# Fitting a minibinder to an ARMT1-like phosphatase domain

How does a small protein grip a surface that is both greasy and polar? The target here was the metal-binding domain of an ARMT1-like damage-control phosphatase from Erysipelotrichales. Its site combines hydrophobic helix faces, β-strands and charged loops, so a partner must cover nonpolar surface without stranding polar groups. The binder had 75 residues, with an N-terminal strand, a middle helix and a C-terminal helix facing the site. All structures and binding outcomes were computed, not measured.

Target sequence: MSINASYHRRQIAAVLYLCDNCGEIVLDKLLILQLQKHFPHLQITVMVRGGEVLNDATMRDVRQIHLDEVCPCTSSQVPLAGCDLRHIGEDARALLASSDMIIAKGQANFESLYGCGLPIYYLLLCKCDYFCEQFRMHHLKGIFAYEKTLEISSAK

Starting binder: MIPLIIMVKEFEPEELDNYDLSEEEKGMFKIINDIGKAMEKFAKENPGKYPDRNKAIKDAQEMAEKYLKKLEKEQ

Modelled complex:
């Protein structure tokens, strides 16, 4: 019988990358290119907002920086910050549900997805005093957190 | 409504060995963490109080070029 570690560490193939802000998406492109270079088997798809909201990235930004020439790009299908599974389009929701790994950028994606149980890795910065106090982090300190290992405790 | 308290772990490269991760996952997370540091630097130099879309894109492009030059020097 060949029961081995491979069933515990399923090979990552489909990666969904949820962008946040328009300027930052240029660095998202850099990250995607480095991941493709070192892990050419990854199938990375980018998701941006479905319409203009704050300074969040949209398909306009994707085309401006030529990210659509690097990998498939799509949208949440709604002009809302974050990626709330109850409010995004059906195609966007299905893509999140079928991905092996999700990289979620920024506070809005974190706040809207936290607790959903999907294989999400959050990459965000502590930008406001409230958020920094909740994470006990210095302002603008980077956070890399995994949804399935997040510990939730009730405030008392 | 009960306030949500979230305990989030910050990953340092050497802390990756504390998790049951495949070699592929370790490699991916090291790249993610390294570029995440560039994103921290970008956020410091382009705080949200200066929300000019074209300027933000231009500044981020300059940061990406600096990062790539840094990678070449570390080879």
């Amino acid at each position: 019988m060949s029961i081995n570690a491979s069933y515990h560490r399923r090979q990552i193939a489909a990666v969904l990358y949820l962008c946040d802000n328009c300027g930052e998406i240029v660095l998202d492109k850099l990250l995607i290119l480095q991941l493709q270079k070192h892990f050419p088997h990854l199938q990375i798809t980018v998701m941006v907002r479905g319409g203009e909201v704050l300074n969040d990235a949209t398909m306009r930004d994707v085309r401006q920086i030529h990210l659509d020439e690097v990998c498939p790009c799509t949208s949440s299908q709604v002009p809302l910050a974050g990626c709330d599974l109850r409010h995004i389009g059906e195609d966007a929701r299905a893509l999140l549900a079928s991905s092996d790994m999700i990289i979620a950028k920024g506070q809005a994606n974190f706040e809207s997805l936290y607790g959903c149980g999907l294989p999400i890795y959050y990459l965000l910065l502590c930008k406001c005093d409230y958020f920094c106090e909740q994470f006990r982090m210095h302002h603008l300190k980077g956070i890399f957190a995994y949804e399935k290992t997040l510990e939730i405790s009730s405030a008392k | 409504m009960i306030p949500l308290i979230i305990m989030v772990k910050e990953f340092e490269p050497e802390e990756l060995d504390n998790y049951d991760l495949s070699e592929e996952e370790k490699g991916m997370f090291k790249i993610i963490n390294d570029i995440g540091k560039a994103m921290e630097k970008f956020a410091k130099e382009n705080p949200g109080k200066y929300p000019d879309r074209n300027k933000a894109i231009k500044d981020a492009q300059e940061m990406a070029e600096k990062y790539l030059k840094k990678l070449e020097k570390e080879q």

## The helices and the N-terminal segment

We begin with F29→L/R53→L/A64→S. Binder F29 lay against target M101, Y121 and F144, R53 made a salt bridge to target D61 and a hydrogen bond to Q64, and A64 grazed target L27 and L30. As a result of these mutations, much predicted affinity was lost. S64 met target L30, but L29 no longer reached M101, and L53 kept only C22. Lost packing and lost polar bonds probably both contributed.

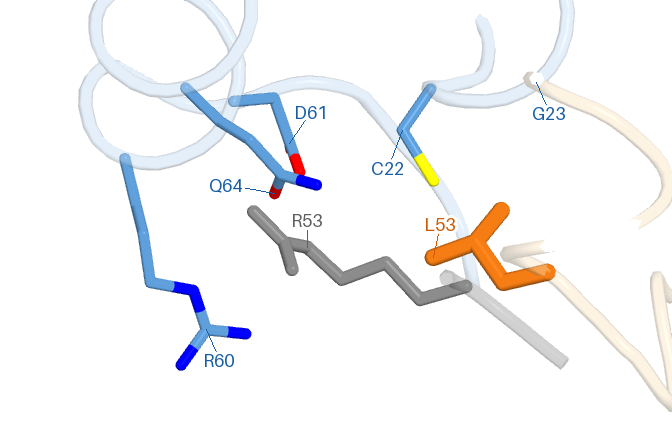
R53→L near target C22, R60, D61 and Q64, with the old side chain gray, the new one orange and target residues blue. In every panel, a dashed line is a polar contact in that particular model; the text counts only contacts that most of the models share.

Next came L4→F/M7→H. Binder L4 only brushed target Q134 and I152, and M7 brushed L150 and E151. Checked in silico, this looked like an upgrade, and it became the parent sequence. The binder repositioned, setting F4 against target Y121, F144, A145 and Y146, while H7 made only light contact. Binder residues 4 and 6 formed backbone hydrogen bonds with target Y146 and F144. Aromatic packing plus strand pairing plausibly explained the gain, though neither mutation was tried alone.

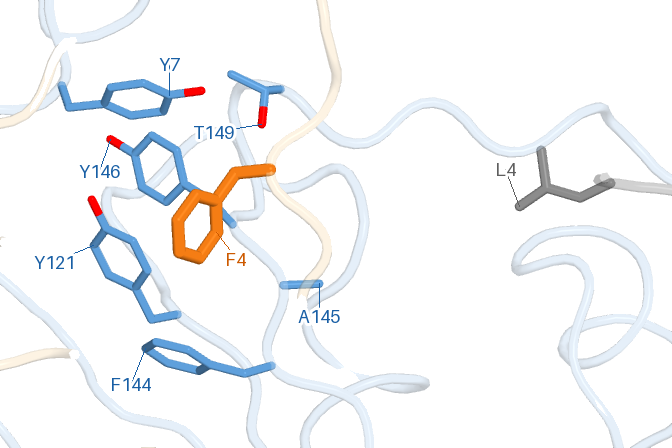
L4→F near target Y121, F144, A145 and Y146, with the old binder overlaid on the new pose.

In E25→N/E40→K/I57→V, binder E40 had been hydrogen-bonded to the backbone of target G142, while E25 lay loosely near target I12 and I57 near V26. The mutant's computed affinity declined relative to the parent sequence. N25 found the backbone of target H8, but V57 remained loose and K40 lost the G142 bond. Lysine's side chain cannot accept a hydrogen bond as glutamate's does, which may have mattered.

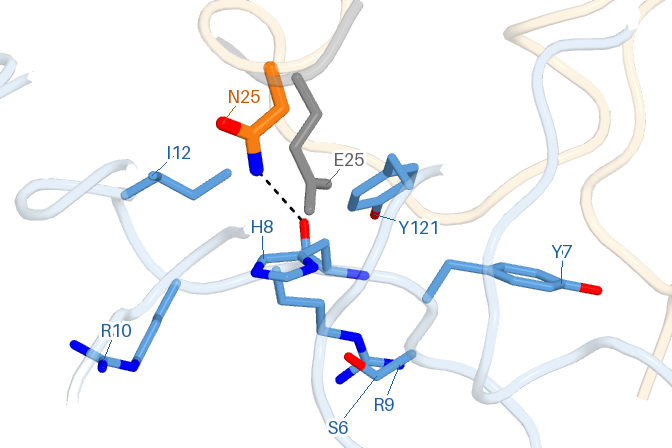
E25→N near target Y7, H8, R10 and I12.

Then came K9→E/P47→G/I57→F. Binder K9 and P47 had no stable partners, and I57 skimmed the target patch around C22, V26 and I65. Here, predicted binding improved, and this mutant became the parent sequence. E9 formed a salt bridge with target K141, G47 grazed L140, and F57 settled against target C22, I25, V26, D61, Q64 and I65. Complementary charge and a better-filled patch could each have helped.

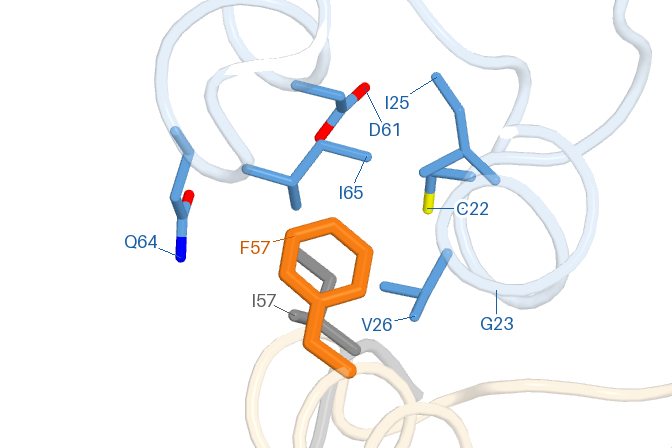
I57→F near target C22, I25, V26, D61, Q64 and I65.

## The middle helix and the target's strands

Consider V8→I/I35→V. Binder V8 paired with the backbone of target G142 and touched I143, while I35 rested on target L30, L31 and Q34. After these mutations, the model showed parity in affinity, and the parent sequence stayed. I8 preserved valine's contacts, and V35 gave up Q34 but held both leucines. Both positions apparently tolerated a small change in aliphatic size.

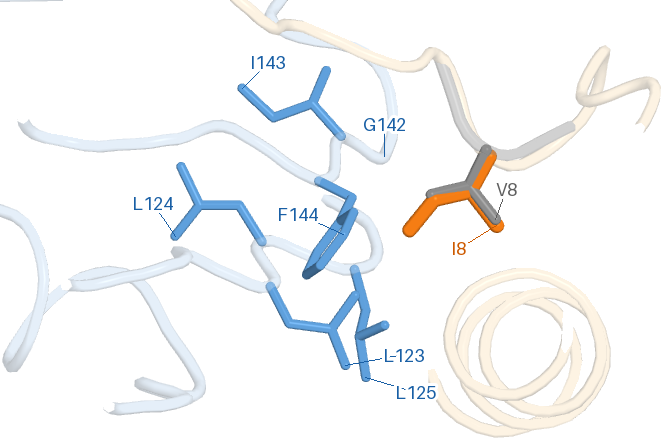
V8→I near target G142, I143 and F144.

I31→V/E40→D shortened two side chains. Binder I31 touched target L35 and H38, while E40 lay against target L125 and K141 and bonded to G142. The mutant was expected to bind less avidly than the parent sequence. V31 traded H38 for Q34, and D40 retained only L125. Aspartate kept the charge, so its shorter reach was a plausible problem.

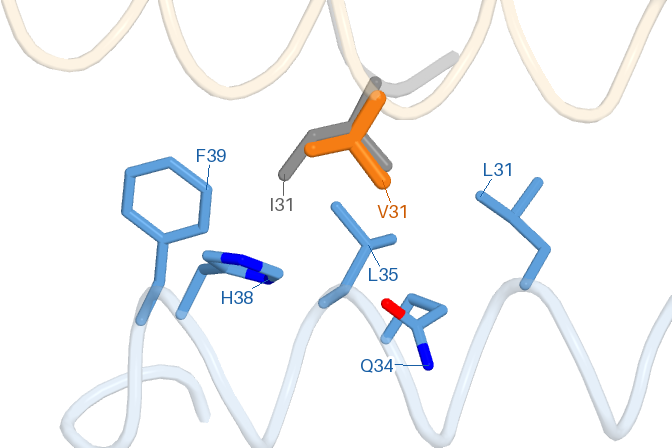
I31→V near target L31, Q34, L35 and H38.

In F4→I/A43→K/L71→F, binder F4 had covered target Y121 and F144 through Y146, A43 had touched target L125, and L71 had grazed Q34. With these changes, a large share of modelled affinity was lost. K43 gained a salt bridge to target E24, and F71 met Q34. I4 kept its backbone bonds but left target Y121, F144 and A145, suggesting that backbone pairing could not replace the ring's packing.

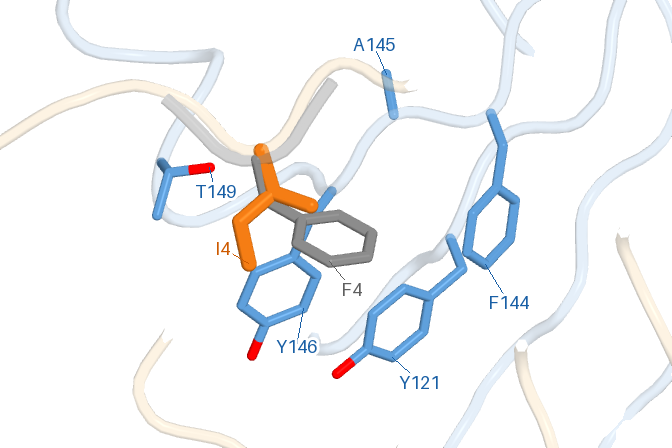
F4→I near target Y121, F144, A145, Y146 and T149.

I31→F/K44→Y/G48→A added bulk. Binder I31 sat against target L35 and H38, K44 touched target L140 near the like-charged K141, and G48 brushed K127 and L140. In silico, this looked like a severe downgrade. Yet F31 added target L31 and Q34, and Y44 kept L140, while A48 had no lasting contact. Those contacts did not explain the drop.

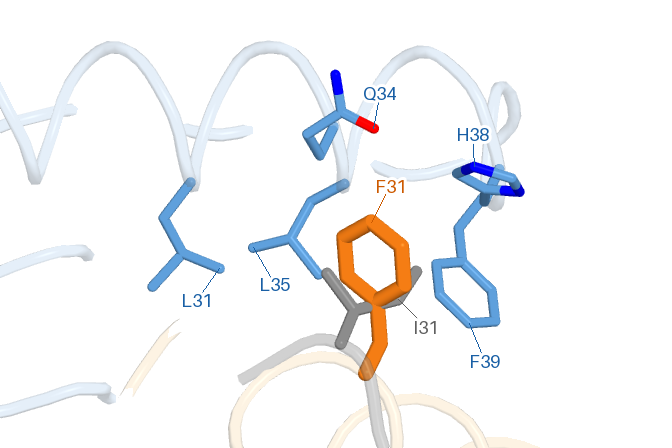
I31→F near target L31, Q34, L35 and H38.

E40→K/F42→K replaced the glutamate bonded to target G142 and a ring resting on target L27. Computed affinity fell below that of the parent sequence. K40 only grazed target L140, K42 found no partner, and the binder moved, pulling F4 off target Y121, F144 and A145. Positive charges probably suited neither the leucine surface nor the neighborhood of target K141.

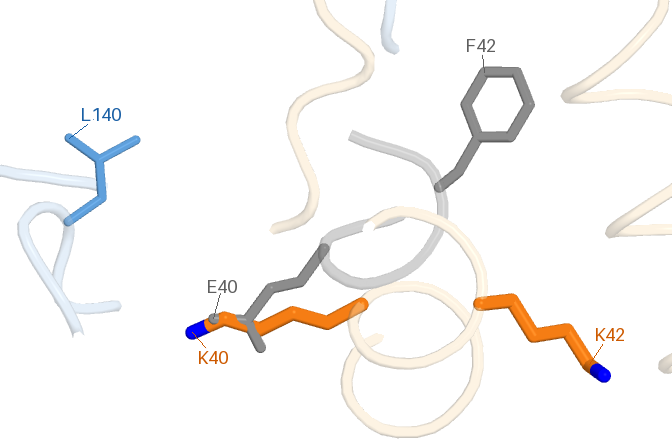
E40→K/F42→K with target L140, the old binder overlaid on the new pose.

Now take I6→Y/I35→K/G47→Y. Binder I6 met target F144 through packing and backbone pairing, I35 covered target L30, L31 and Q34, and G47 skimmed L140. Predicted binding deteriorated sharply. The binder shifted, leaving Y6 loosely near target V26 and L27, K35 with only Q34, and Y47 with nothing. Bulk in the strand or charge against the leucines could have disrupted the fit.

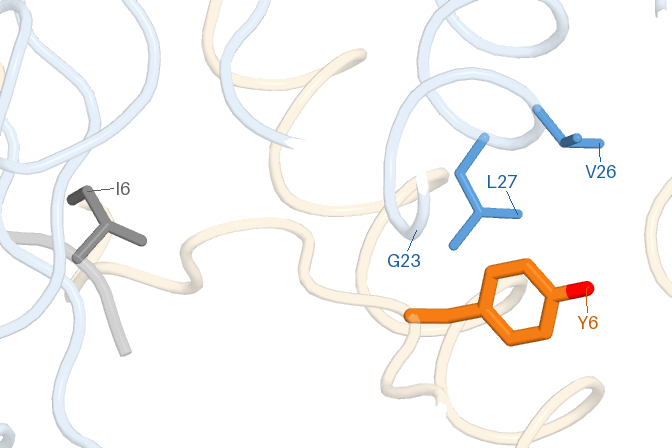
I6→Y near target G23, V26 and L27, with the old binder overlaid on the new pose.

## The C-terminal helix and the loops

In P3→A/F57→Y/A64→R, binder P3 had grazed target T149, F57 had filled the patch around target V26, and A64 had touched L30. The model gave parity with the parent sequence, which was retained. Y57 kept the patch and hydrogen-bonded to target D61, R64 met V26, and A3 stayed peripheral. Binder Y50, however, lost its bond to target E24, so gains and losses may have cancelled.

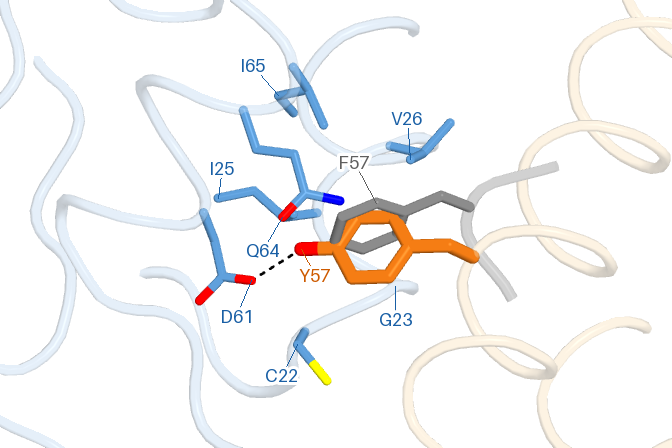
F57→Y near target C22, V26, D61, Q64 and I65.

F4→L/G47→P/F57→I restored three starting residues, removing the rings beside target Y121 and V26 and the glycine near L140. This mutant was predicted to bind less avidly than the parent sequence. L4 kept its backbone bonds but lost target Y121 and A145, P47 had no partner, and I57 sat loosely. Reduced aromatic coverage was a likely cause.

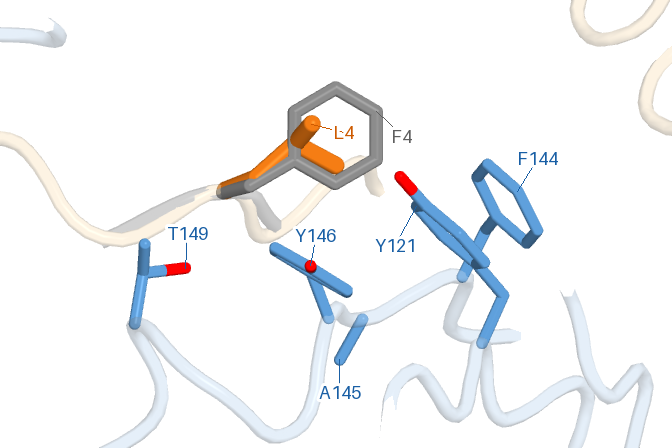
F4→L near target Y121, F144, A145 and Y146.

V8→I/E10→D/F57→I also removed the ring from the target's V26 patch, while changing the valine at target G142 and I143 and an unengaged glutamate. Predicted affinity was neither gained nor lost, and the parent sequence stood. I8 behaved like valine, I57 held only V26, and D10 took over the salt bridge to target K141 from binder E9. So F57 seemed dispensable, at least in this combination.

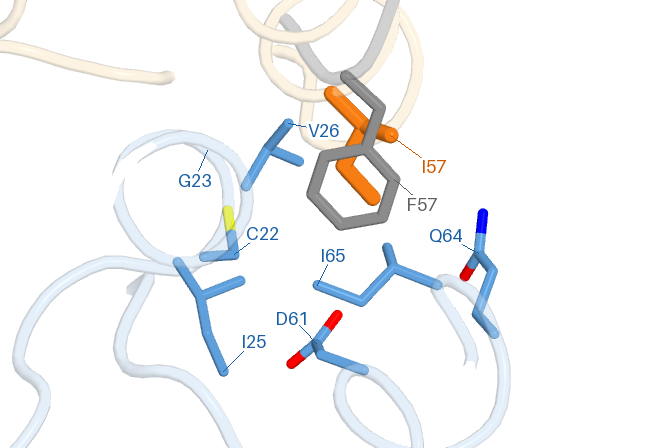
F57→I near target C22, I25, V26 and I65.

With P3→L/N33→L/Y50→W, the outgoing residues were a proline near target T149, an asparagine against F144, and a tyrosine that touched target N21 and G23 and hydrogen-bonded to E24. In silico it looked like a wash, and it was not carried forward. L3 reached target L150, L33 kept F144, and W50 kept only N21. The tyrosine's bond was apparently expendable here, perhaps offset by new packing.

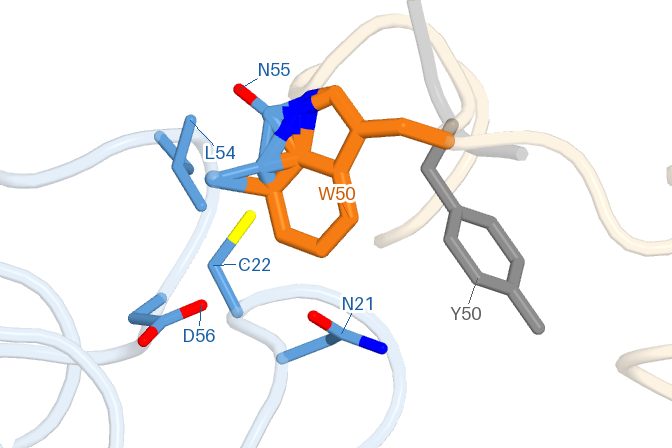
Y50→W near target N21, C22 and N55, with the old binder overlaid on the new pose.

In F29→L/K44→E/F57→I, binder F29 had spanned target M101, Y121 and F144, K44 had touched L140 near K141, and F57 had covered the V26 patch. Computed affinity declined relative to the parent sequence. E44 turned a potential repulsion into a salt bridge with target K141, but L29 again lost M101 and I57 held only V26. The favorable charge apparently could not compensate for thinner packing.

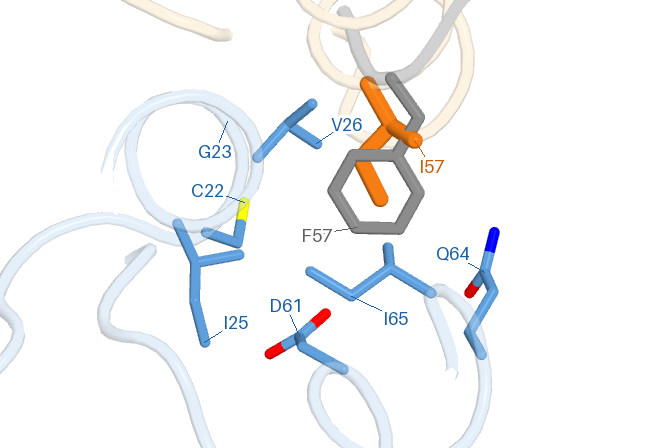
F57→I near target C22, V26, D61 and Q64.

## The hydrophobic face and the strand edge

M28→F/F29→W/E40→D altered the middle helix. Binder M28 nestled among target L35, F39, L42 and M101, F29 adjoined it at M101, Y121 and F144, and E40 bonded to target G142. Modelled binding deteriorated steeply. Both new rings kept their predecessors' partners, but D40 lost the hydrogen bond, and binder F4 left target Y121 and F144. The larger rings may have crowded a surface that F4 shared.

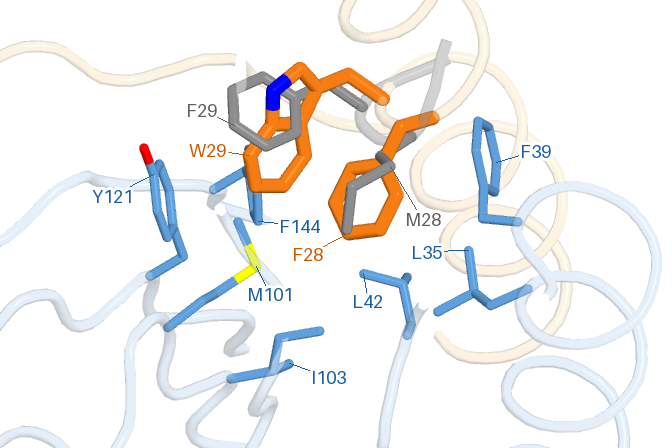
M28→F/F29→W near target L35, F39, L42, M101, Y121 and F144.

I5→V/I6→V trimmed the strand, where binder I5 touched target F135 and L150, and I6 lay against and paired with F144. After these mutations, the model showed a loss in affinity against the parent sequence. V5 made only glancing contacts, and V6 kept the backbone bond without the packing. Isoleucine's extra carbon probably supplied useful reach at one or both positions.

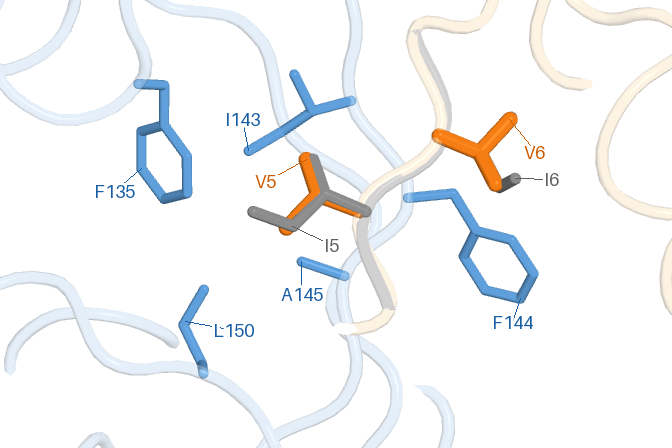
I5→V/I6→V near target F135, F144, A145 and L150.

## What this target wants

The best design carried L4→F/M7→H/K9→E/P47→G/I57→F and was predicted to bind far better than the starting binder, with a confidently modelled interface.

Final binder: MIPFIIHVEEFEPEELDNYDLSEEEKGMFKIINDIGKAMEKFAKENGGKYPDRNKAFKDAQEMAEKYLKKLEKEQ

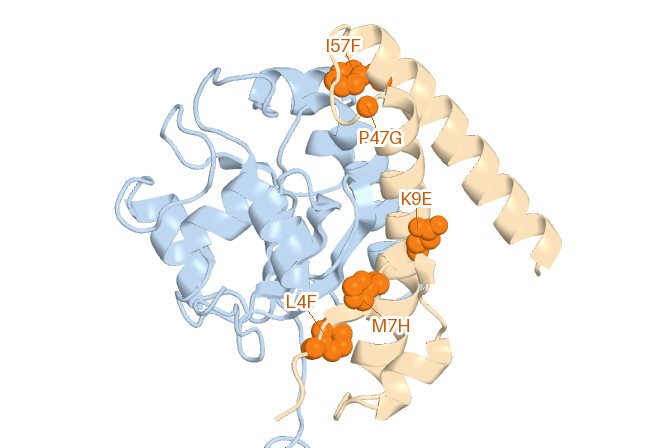
The final complex, with the target pale blue, the binder pale orange and side chains that differ from the start as orange spheres.

Because mutations came in groups, the lessons for single positions are inferences. The predictions favored a binder strand paired with target G142, F144 and Y146, carrying phenylalanine at 4, isoleucines at 5 and 6, and valine or isoleucine at 8. An acid at binder position 9 or 10 complemented target K141.

On the middle helix, they favored M28, F29 and I31 against the target's hydrophobic face, a branched aliphatic residue at 35, F42 against target L27, and glutamate at 40 to reach the G142 backbone. On the C-terminal helix, they favored keeping R53 beside target D61 and Q64. Phenylalanine or tyrosine at 57 filled the target's V26 patch best, although one isoleucine mutant held level.

The predictions argued against lysine at binder positions 35, 40 or 42, aspartate at 40, losing the ring at 4, and resizing residues 6, 29 or 31 in either direction. New salt bridges did not rescue mutants that gave up aromatic packing around target Y121 and M101.